Substitutions in a minibinder against a Gluconobacter Fe2OG dioxygenase domain-containing protein

This site on the Gluconobacter Fe2OG dioxygenase domain-containing protein presented a strand edge flanked by aromatic and aliphatic side chains. A binder had to satisfy exposed backbone groups while covering the greasy surface around them. All structures and binding effects below came from calculation rather than experiment.

Target sequence: MLVSSYDATDSGFFDAHRDNTVPSSAHRQFAVSLNLNEGYEGGELVFPEFGQQTFKAPAGGAVVFSCTLLHAVQPVTAGRRYACLPFVY

Starting binder, with three helices and one strand: SDFPRFDLELMFEDLLKKLKKSNGGGDVDPSDVKEFVKDFKKVISEVKKELKRSGELIETFRFSDSMVELMRRFFKFLINN

Predicted starting complex, target first:
């Protein structure tokens, strides 16, 4: 399970990566980062290839992006982030 | 054909299995899951269409208040089970 396996009990983050880089993932077209809560600090979604812009959806909000994009999740510095991270084909 | 078309369906199948195991899950009803999946697929389809139309690689959107409430209930259930 995306959020439970994410284990947001600490400063949860993901280092920069792409979602379609191996044969088993090559068919993914878009990823969805769906926020289930708000009121936490940090945890912004960033796309290093696009520079300085960050994305932090409110509860019930989502960021949908191409699986070809390099992206990372910044550390959570206060509170806990709960998110659902499905792929679309 | 080793790759699922929607990882979302696998996620929701797991939720439904856990609801059966927990004898209904209190605040979560299987019919709510079915309705949520239908609405979620509709929203994602519209976002996909817009991304293809615009040529954009990143888009943000919001789900309806009722979908947000269901999401919170589903998540609360999954954390506790």
């Amino acid at each position: 399970m995306l959020v439970s396996s994410y284990d947001a009990t600490d400063s949860g983050f993901f280092d920069a990566h792409r979602d379609n880089t191996v044969p088993s993932s090559a068919h993914r077209q878009f990823a969805v980062s769906l926020n289930l809560n708000e009121g936490y600090e940090g945890g912004e979604l960033v796309f290093p290839e696009f520079g300085q812009q960050t994305f932090k959806a409110p509860a019930g909000g989502a960021v949908v992006f191409s699986c070809t994009l390099l992206h990372a999740v910044q550390p959570v510095t206060a509170g806990r982030r709960y998110a659902c991270l499905p792929f679309v084909y | 054909s080793d790759f699922p078309r929607f990882d979302l369906e696998l996620m929701f199948e797991d939720l439904l299995k856990k609801l059966k195991k927990s004898n209904g899950g209190g605040d979560v009803d299987p019919s709510d899951v079915k309705e949520f999946v239908k609405d979620f697929k509709k929203v994602i389809s519209e976002v996909k269409k817009e991304l293809k139309r615009s040529g954009e690689l990143i888009e943000t959107f919001r789900f309806s208040d009722s979908m947000v409430e269901l999401m919170r209930r589903f998540f609360k259930f999954l954390i506790n089970n």

Each variant was made from, and compared with, the best design so far, called the reference. Substituted residues belong to the binder, and the partners they touched belong to the target.

1. I44Y and I58K replaced a helix 2 residue packed against target V88 and a strand residue nestled among target F47, F50, F55, F65 and L69. Predicted affinity was far lower. No reliable complex emerged, plausibly because lysine brought charge into an aromatic pocket, although the bulkier tyrosine may have contributed.

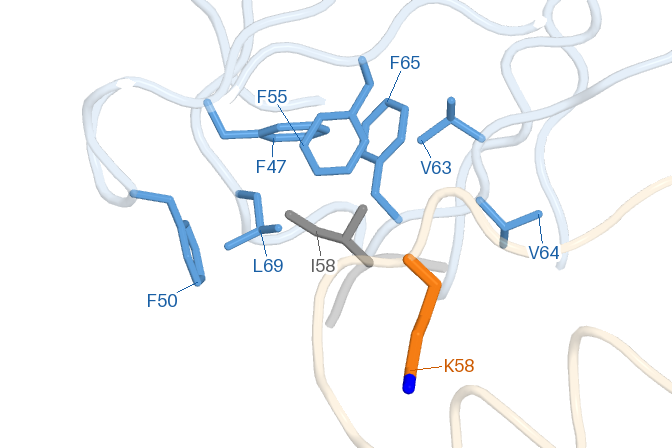
I58K beside target F47, F50, F55 and L69, with the old side chain gray, the new one orange and target residues blue. Only one of the repeated predictions is pictured each time, with dashes for its possible hydrogen bonds; some don't hold up in repeat predictions, and the text doesn't count them.

2. L10E changed a helix 1 residue without a lasting partner, and F75H a helix 3 residue touching target V3, L36 and Y82. Computed binding went up, and this variant became the reference. E10 stayed clear of the target and H75 kept only V3, so the contacts did not explain the gain.

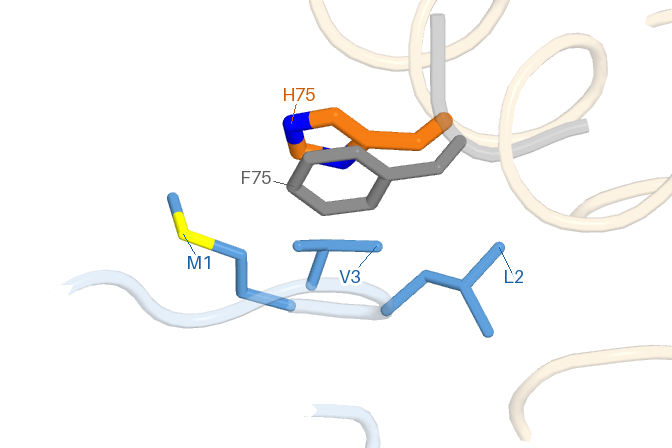
F75H with target M1, L2 and V3.

3. R62K, R72A and F74M were combined. Strand residue R62 had touched target P58 and hydrogen-bonded to the A59 backbone; in helix 3, R72 had bonded to the L36 backbone and F74 had grazed L2. Predicted affinity was lower. K62 only brushed the target, while A72 and M74 lacked steady partners, suggesting that the lost hydrogen bonds mattered.

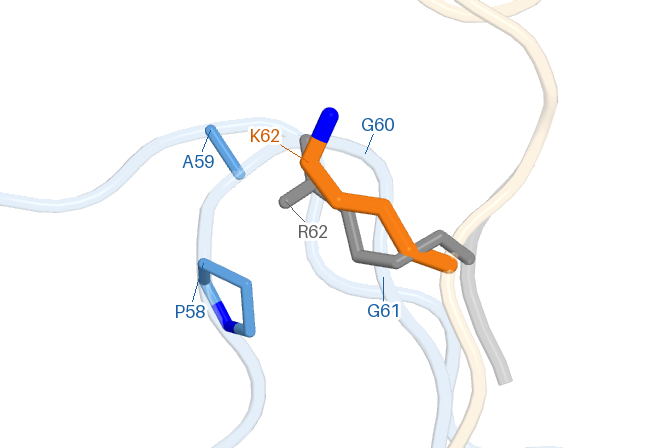
R62K with target P58, A59, G60 and G61.

4. R5H, K48R and H75K came next. Loop residue R5 had formed a salt bridge with target D19, hydrogen-bonded to V32 and S33, and packed against A31, F65, L85 and F87. K48, in helix 2, had contacted F30 and the Y89 backbone, and H75 had touched V3. Computed binding went down. H5 moved to Y89, R48 met Q29 and F30, and K75 met Y82, perhaps a poor exchange for the arginine's network.

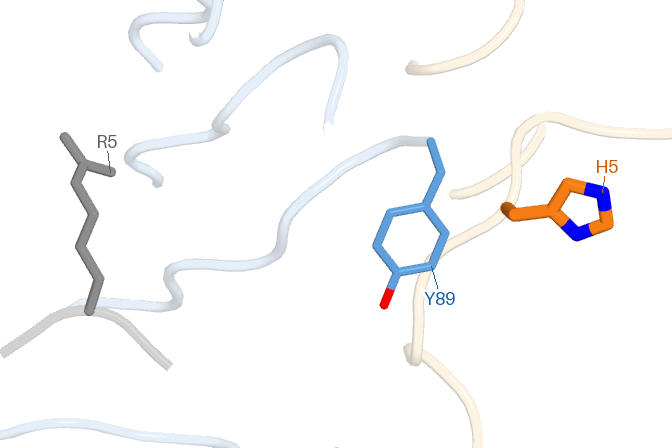
R5H with target Y89.

5. L57I altered a loop residue packed against target F50, S66 and L69, and H75F restored the original ring beside V3. Predicted affinity was much lower. The model gave no dependable pose, leaving these hydrophobic substitutions without a structural explanation.

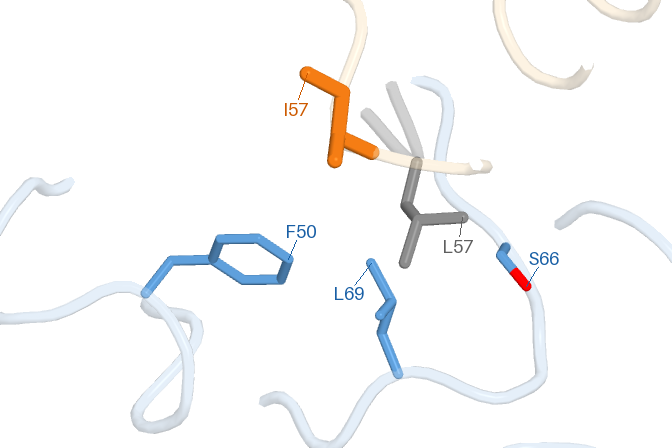
L57I with target F50, S66 and L69.

6. F3V, R5K and R62N shortened a loop residue touching target Y6, F14 and L85, and the arginines bonded to D19 and A59, respectively. Computed binding fell steeply. The binder could not be placed with confidence, possibly because lysine and asparagine could not reproduce arginine's reach and hydrogen bonding.

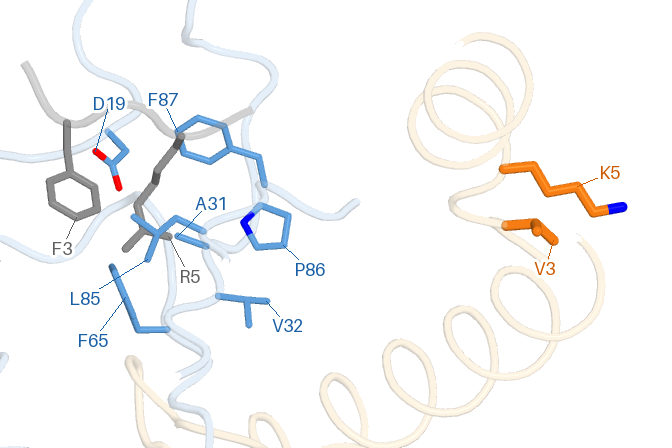
R5K and F3V with target D19, V32, L85 and F87.

7. R5M removed the charge paired with target D19. It came with L51R, in helix 2 against F30, and M71Q, in helix 3 against L2, L34, L36 and C84. Predicted affinity was far lower. No convincing pose remained; losing a salt bridge while making hydrophobic contacts polar was a likely cause.

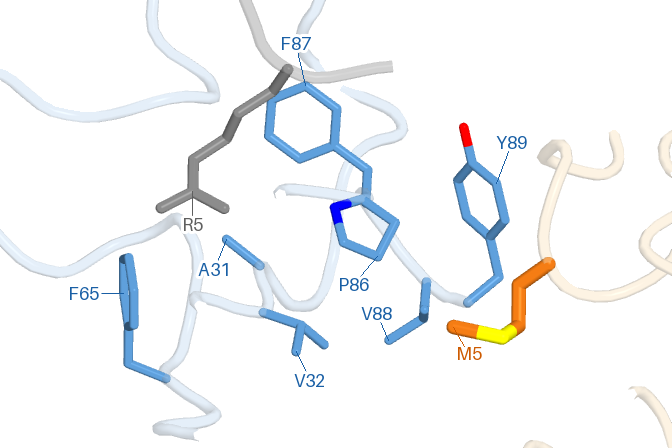
R5M with target A31, V32, F65 and F87.

8. E59A, T60L and F61V changed the strand, where E59 had paired with the target V64 backbone, T60 had touched F55, and F61 had paired with A62 and packed against A62 and V64. Computed binding rose, making this the reference. The backbone bonds survived, L60 packed against V63, and binder K52 gained a hydrogen bond to Q29. Leucine may have suited the nonpolar surface, but its effect was not isolated.

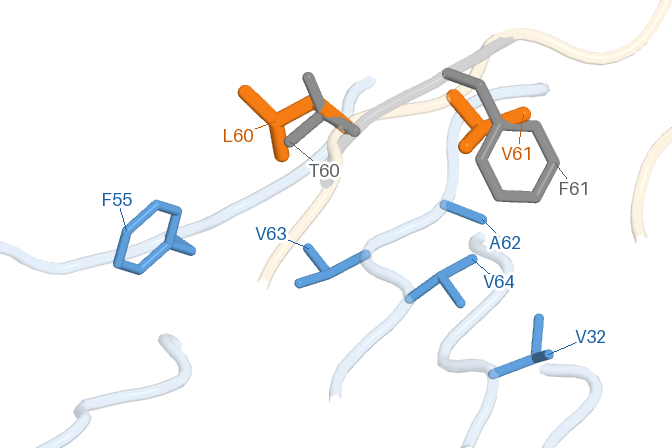
F61V and T60L with target F55, A62, V63 and V64.

9. F40Y and F74H added polarity to rings that had touched target P86, from helix 2, and L2, from helix 3. Predicted affinity was much lower. Y40 retained P86, but H74 lost its partner and the pose shifted, perhaps because polar groups suited these nonpolar contacts poorly.

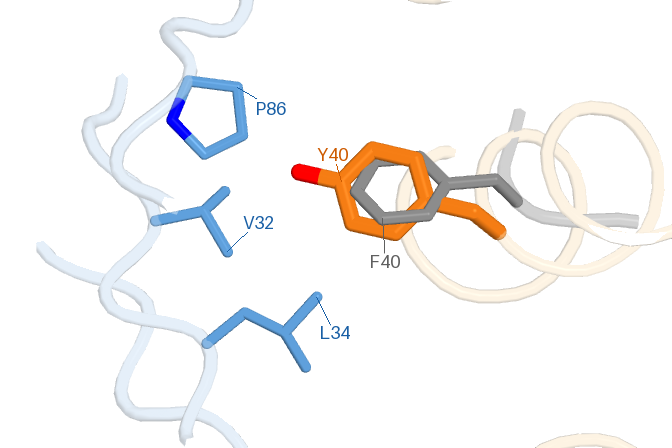
F40Y with target V32, L34 and P86.

10. S1N changed the terminal residue grazing target F14, and L57I the loop residue against S66 and L69. Computed binding was essentially unchanged, and the reference stayed. N1 still grazed F14, while I57 touched F50 and L69 and kept the S66 backbone bond. Isoleucine was thus tolerated here, unlike in the combination in variant 5.

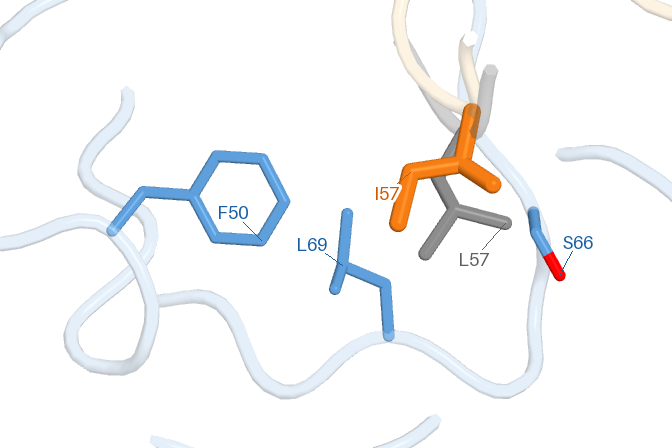
L57I with target F50, S66 and L69.

11. F6R, F12D and V61N replaced a loop residue against target M1, a helix 1 residue against L2, and a strand residue paired with A62. Computed binding went down sharply. R6 and N61 kept only backbone bonds, and D12 had no steady partner. Placing charged and polar groups on hydrophobic surface was probably costly.

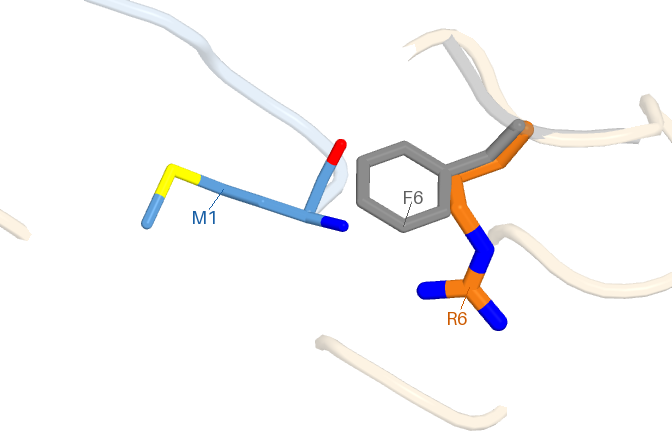
F6R with target M1.

12. F3Y, L15F and K48R altered residues that had contacted, in turn, target Y6, F14 and L85; L2, faintly; and F30 and Y89. Predicted affinity was about the same, so the reference was retained. The pose shifted, Y3 and F15 lacked partners, and R48 bonded to Q29 while touching F30. New packing elsewhere may have offset the losses.

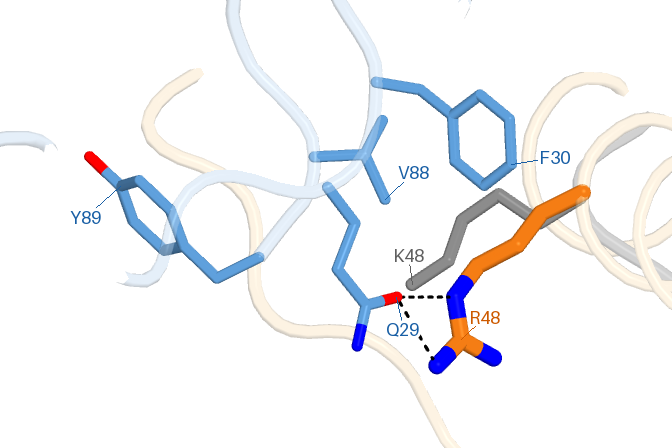
K48R with target Q29, F30, V88 and Y89.

13. F3M replaced the ring against target Y6, F14 and L85, and I58Q the side chain among F47, F50, F55 and L69. Predicted affinity was far lower. No trustworthy pose was found, as in variant 1, suggesting that this pocket rejected polar groups even without a charge.

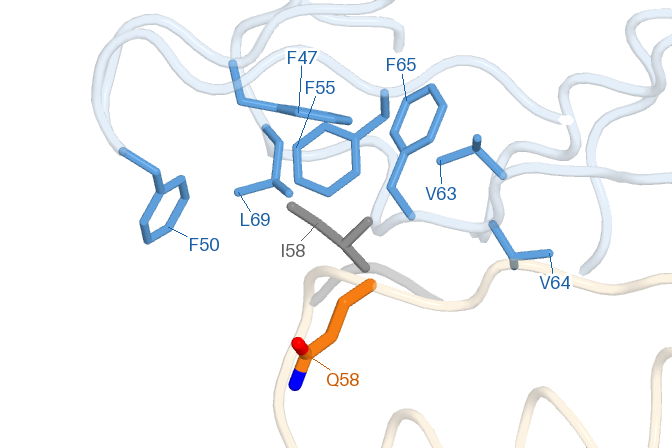
I58Q with target F47, F50, F55 and L69.

14. R5G, L60I and H75F changed residues then packed against target L85 and F87, V63, and V3, respectively. Computed binding went down. F75 added L36, but G5 and I60 made only glancing contacts, so looser packing at the loop and strand may have been responsible.

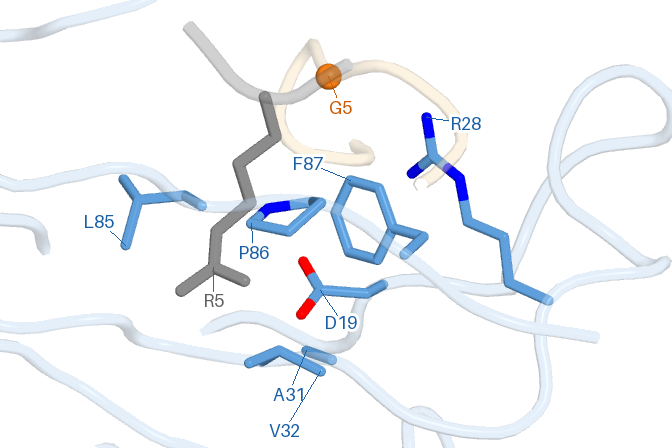
R5G with target R28, L85 and F87.

15. D2L altered a loop residue grazing target F13 and F14, M11L a helix 1 residue against L2 and P86, and H75Y the neighbor of V3. Predicted affinity was much lower. L2 of the binder had no partner, L11 only brushed C84, and Y75 moved to L36 and Y82. Branched leucine perhaps could not follow methionine's flexible reach.

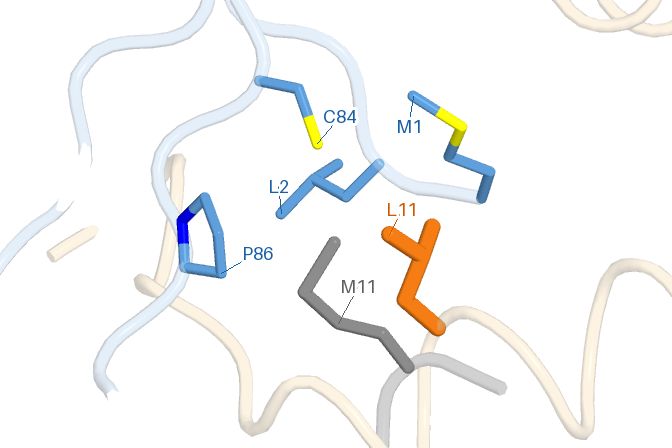
M11L with target M1, L2, C84 and P86.

16. D2S, F12A and L57V trimmed residues that had touched target F13 and F14 lightly, L2, and S66 and L69, respectively. Computed binding held roughly level, leaving the reference in place. S2 grazed F14, A12 lost its contact, and V57 touched F50 and L69 with the S66 backbone bond intact. Large side chains appeared dispensable at these positions.

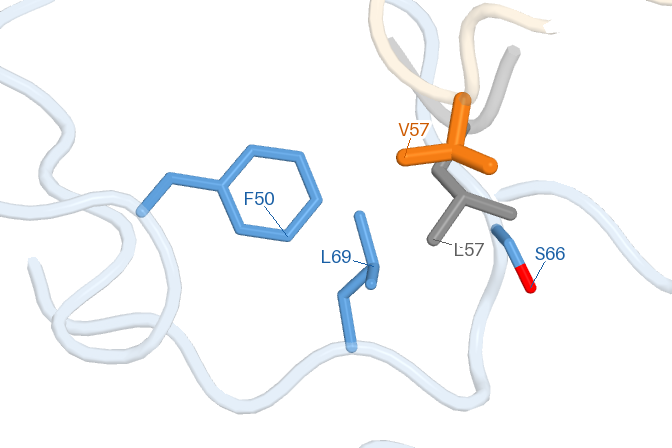
L57V with target F50, S66 and L69.

17. L8E, K48M and L57S replaced a loop residue against target P86, the lysine at F30 and Y89, and the leucine at S66 and L69. Predicted affinity was far higher, and this variant became the reference. E8 kept P86 and hydrogen-bonded to the F87 backbone, M48 packed against Q29, F30 and V88, and S57 kept just its S66 backbone bond. Binder R5 now paired with Y89. The added bonds and methionine's nonpolar fit plausibly helped, though credit could not be divided.

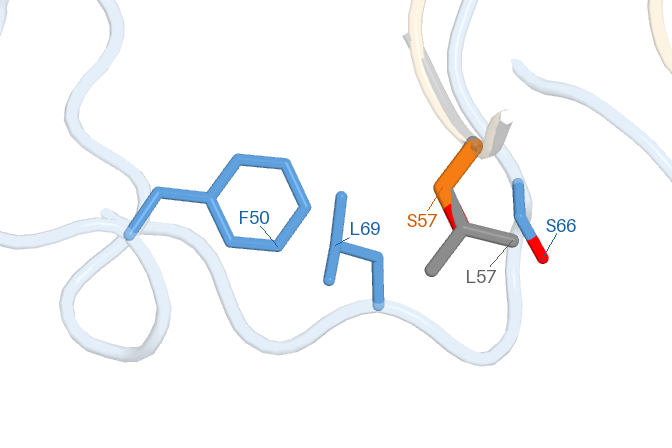
L57S with target F50, S66 and L69.

18. F6Y, S57L and R72K changed the ring now against target V88, the serine paired with S66, and the arginine bonded to the L36 backbone. Computed binding dropped steeply. L57 regained packing on S66 and L69, but Y6 only grazed Y89 and K72 lost its partner. Binder D7 and E8 also lost their bonds to F87, pointing to a disturbed N-terminal loop.

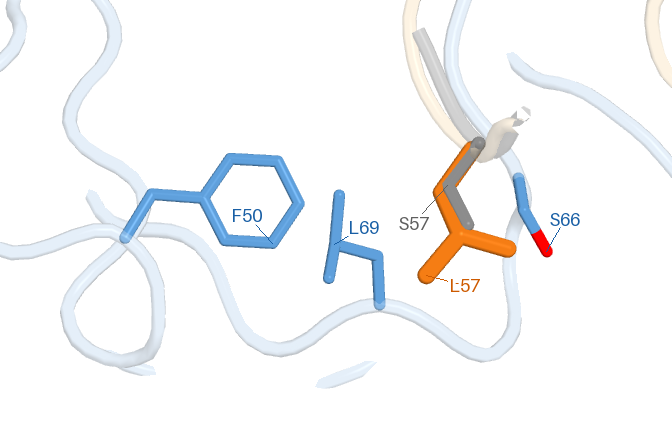
S57L with target F50, S66 and L69.

19. F40N, S57L and R62M replaced the ring against target P86 and V88, the serine paired with S66, and an arginine skimming P58 through G61. Predicted affinity was far lower. L57 and M62 gained packing, but N40 had no steady contact. Losing the aromatic ring was a plausible cause, although the return of L57, shared with variant 18, could also have contributed.

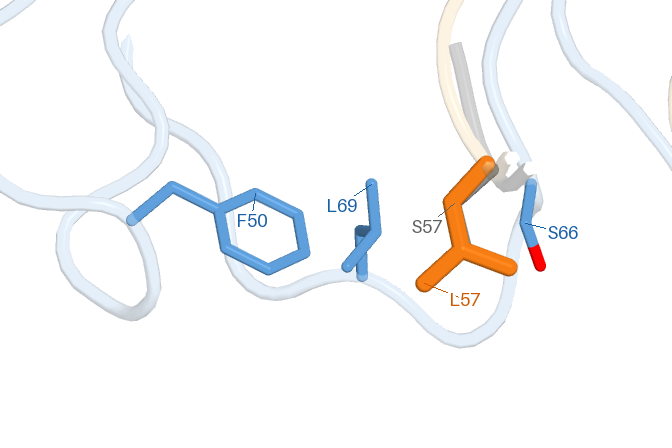
S57L with target F50, S66 and L69.

The best design was variant 17, carrying L8E, L10E, K48M, L57S, E59A, T60L, F61V and F75H. Its predicted affinity was far higher than that of the starting binder, and its interface was modelled confidently.

Final sequence: SDFPRFDEEEMFEDLLKKLKKSNGGGDVDPSDVKEFVKDFKKVISEVMKELKRSGESIALVRFSDSMVELMRRFHKFLINN

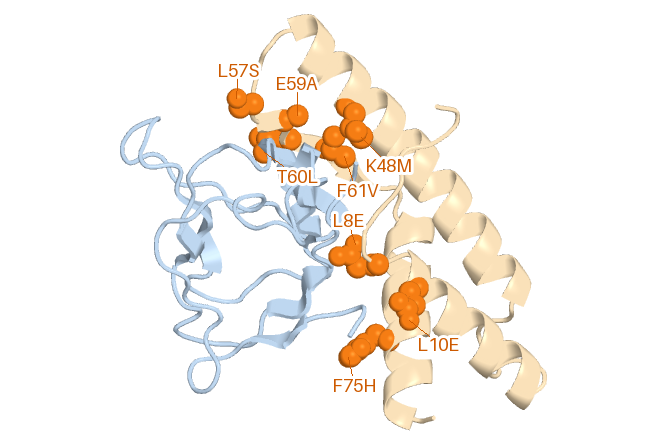
The final complex, with the target pale blue, the binder pale orange and side chains differing from the start as orange spheres.

The predictions favored backbone pairing of binder positions 57, 59, 61 and 63 with target S66, V64, A62 and G60, with hydrophobic I58 in the aromatic pocket and L60 against V63. Small side chains sufficed at 57, 59 and 61. Along the target's C-terminal stretch, P86 to Y89, they favored hydrogen bonding from binder R5, D7 and E8 and nonpolar packing from F6, F40, I44 and M48. Binder M11 against target L2 and binder M71 and R72 against target L36 completed the preferred interface. Because substitutions came in groups, individual preferences remained inferences, but the predictions argued against polar side chains at 58, 6, 40, 51 and 71, and against replacing the arginines at 5, 62 and 72.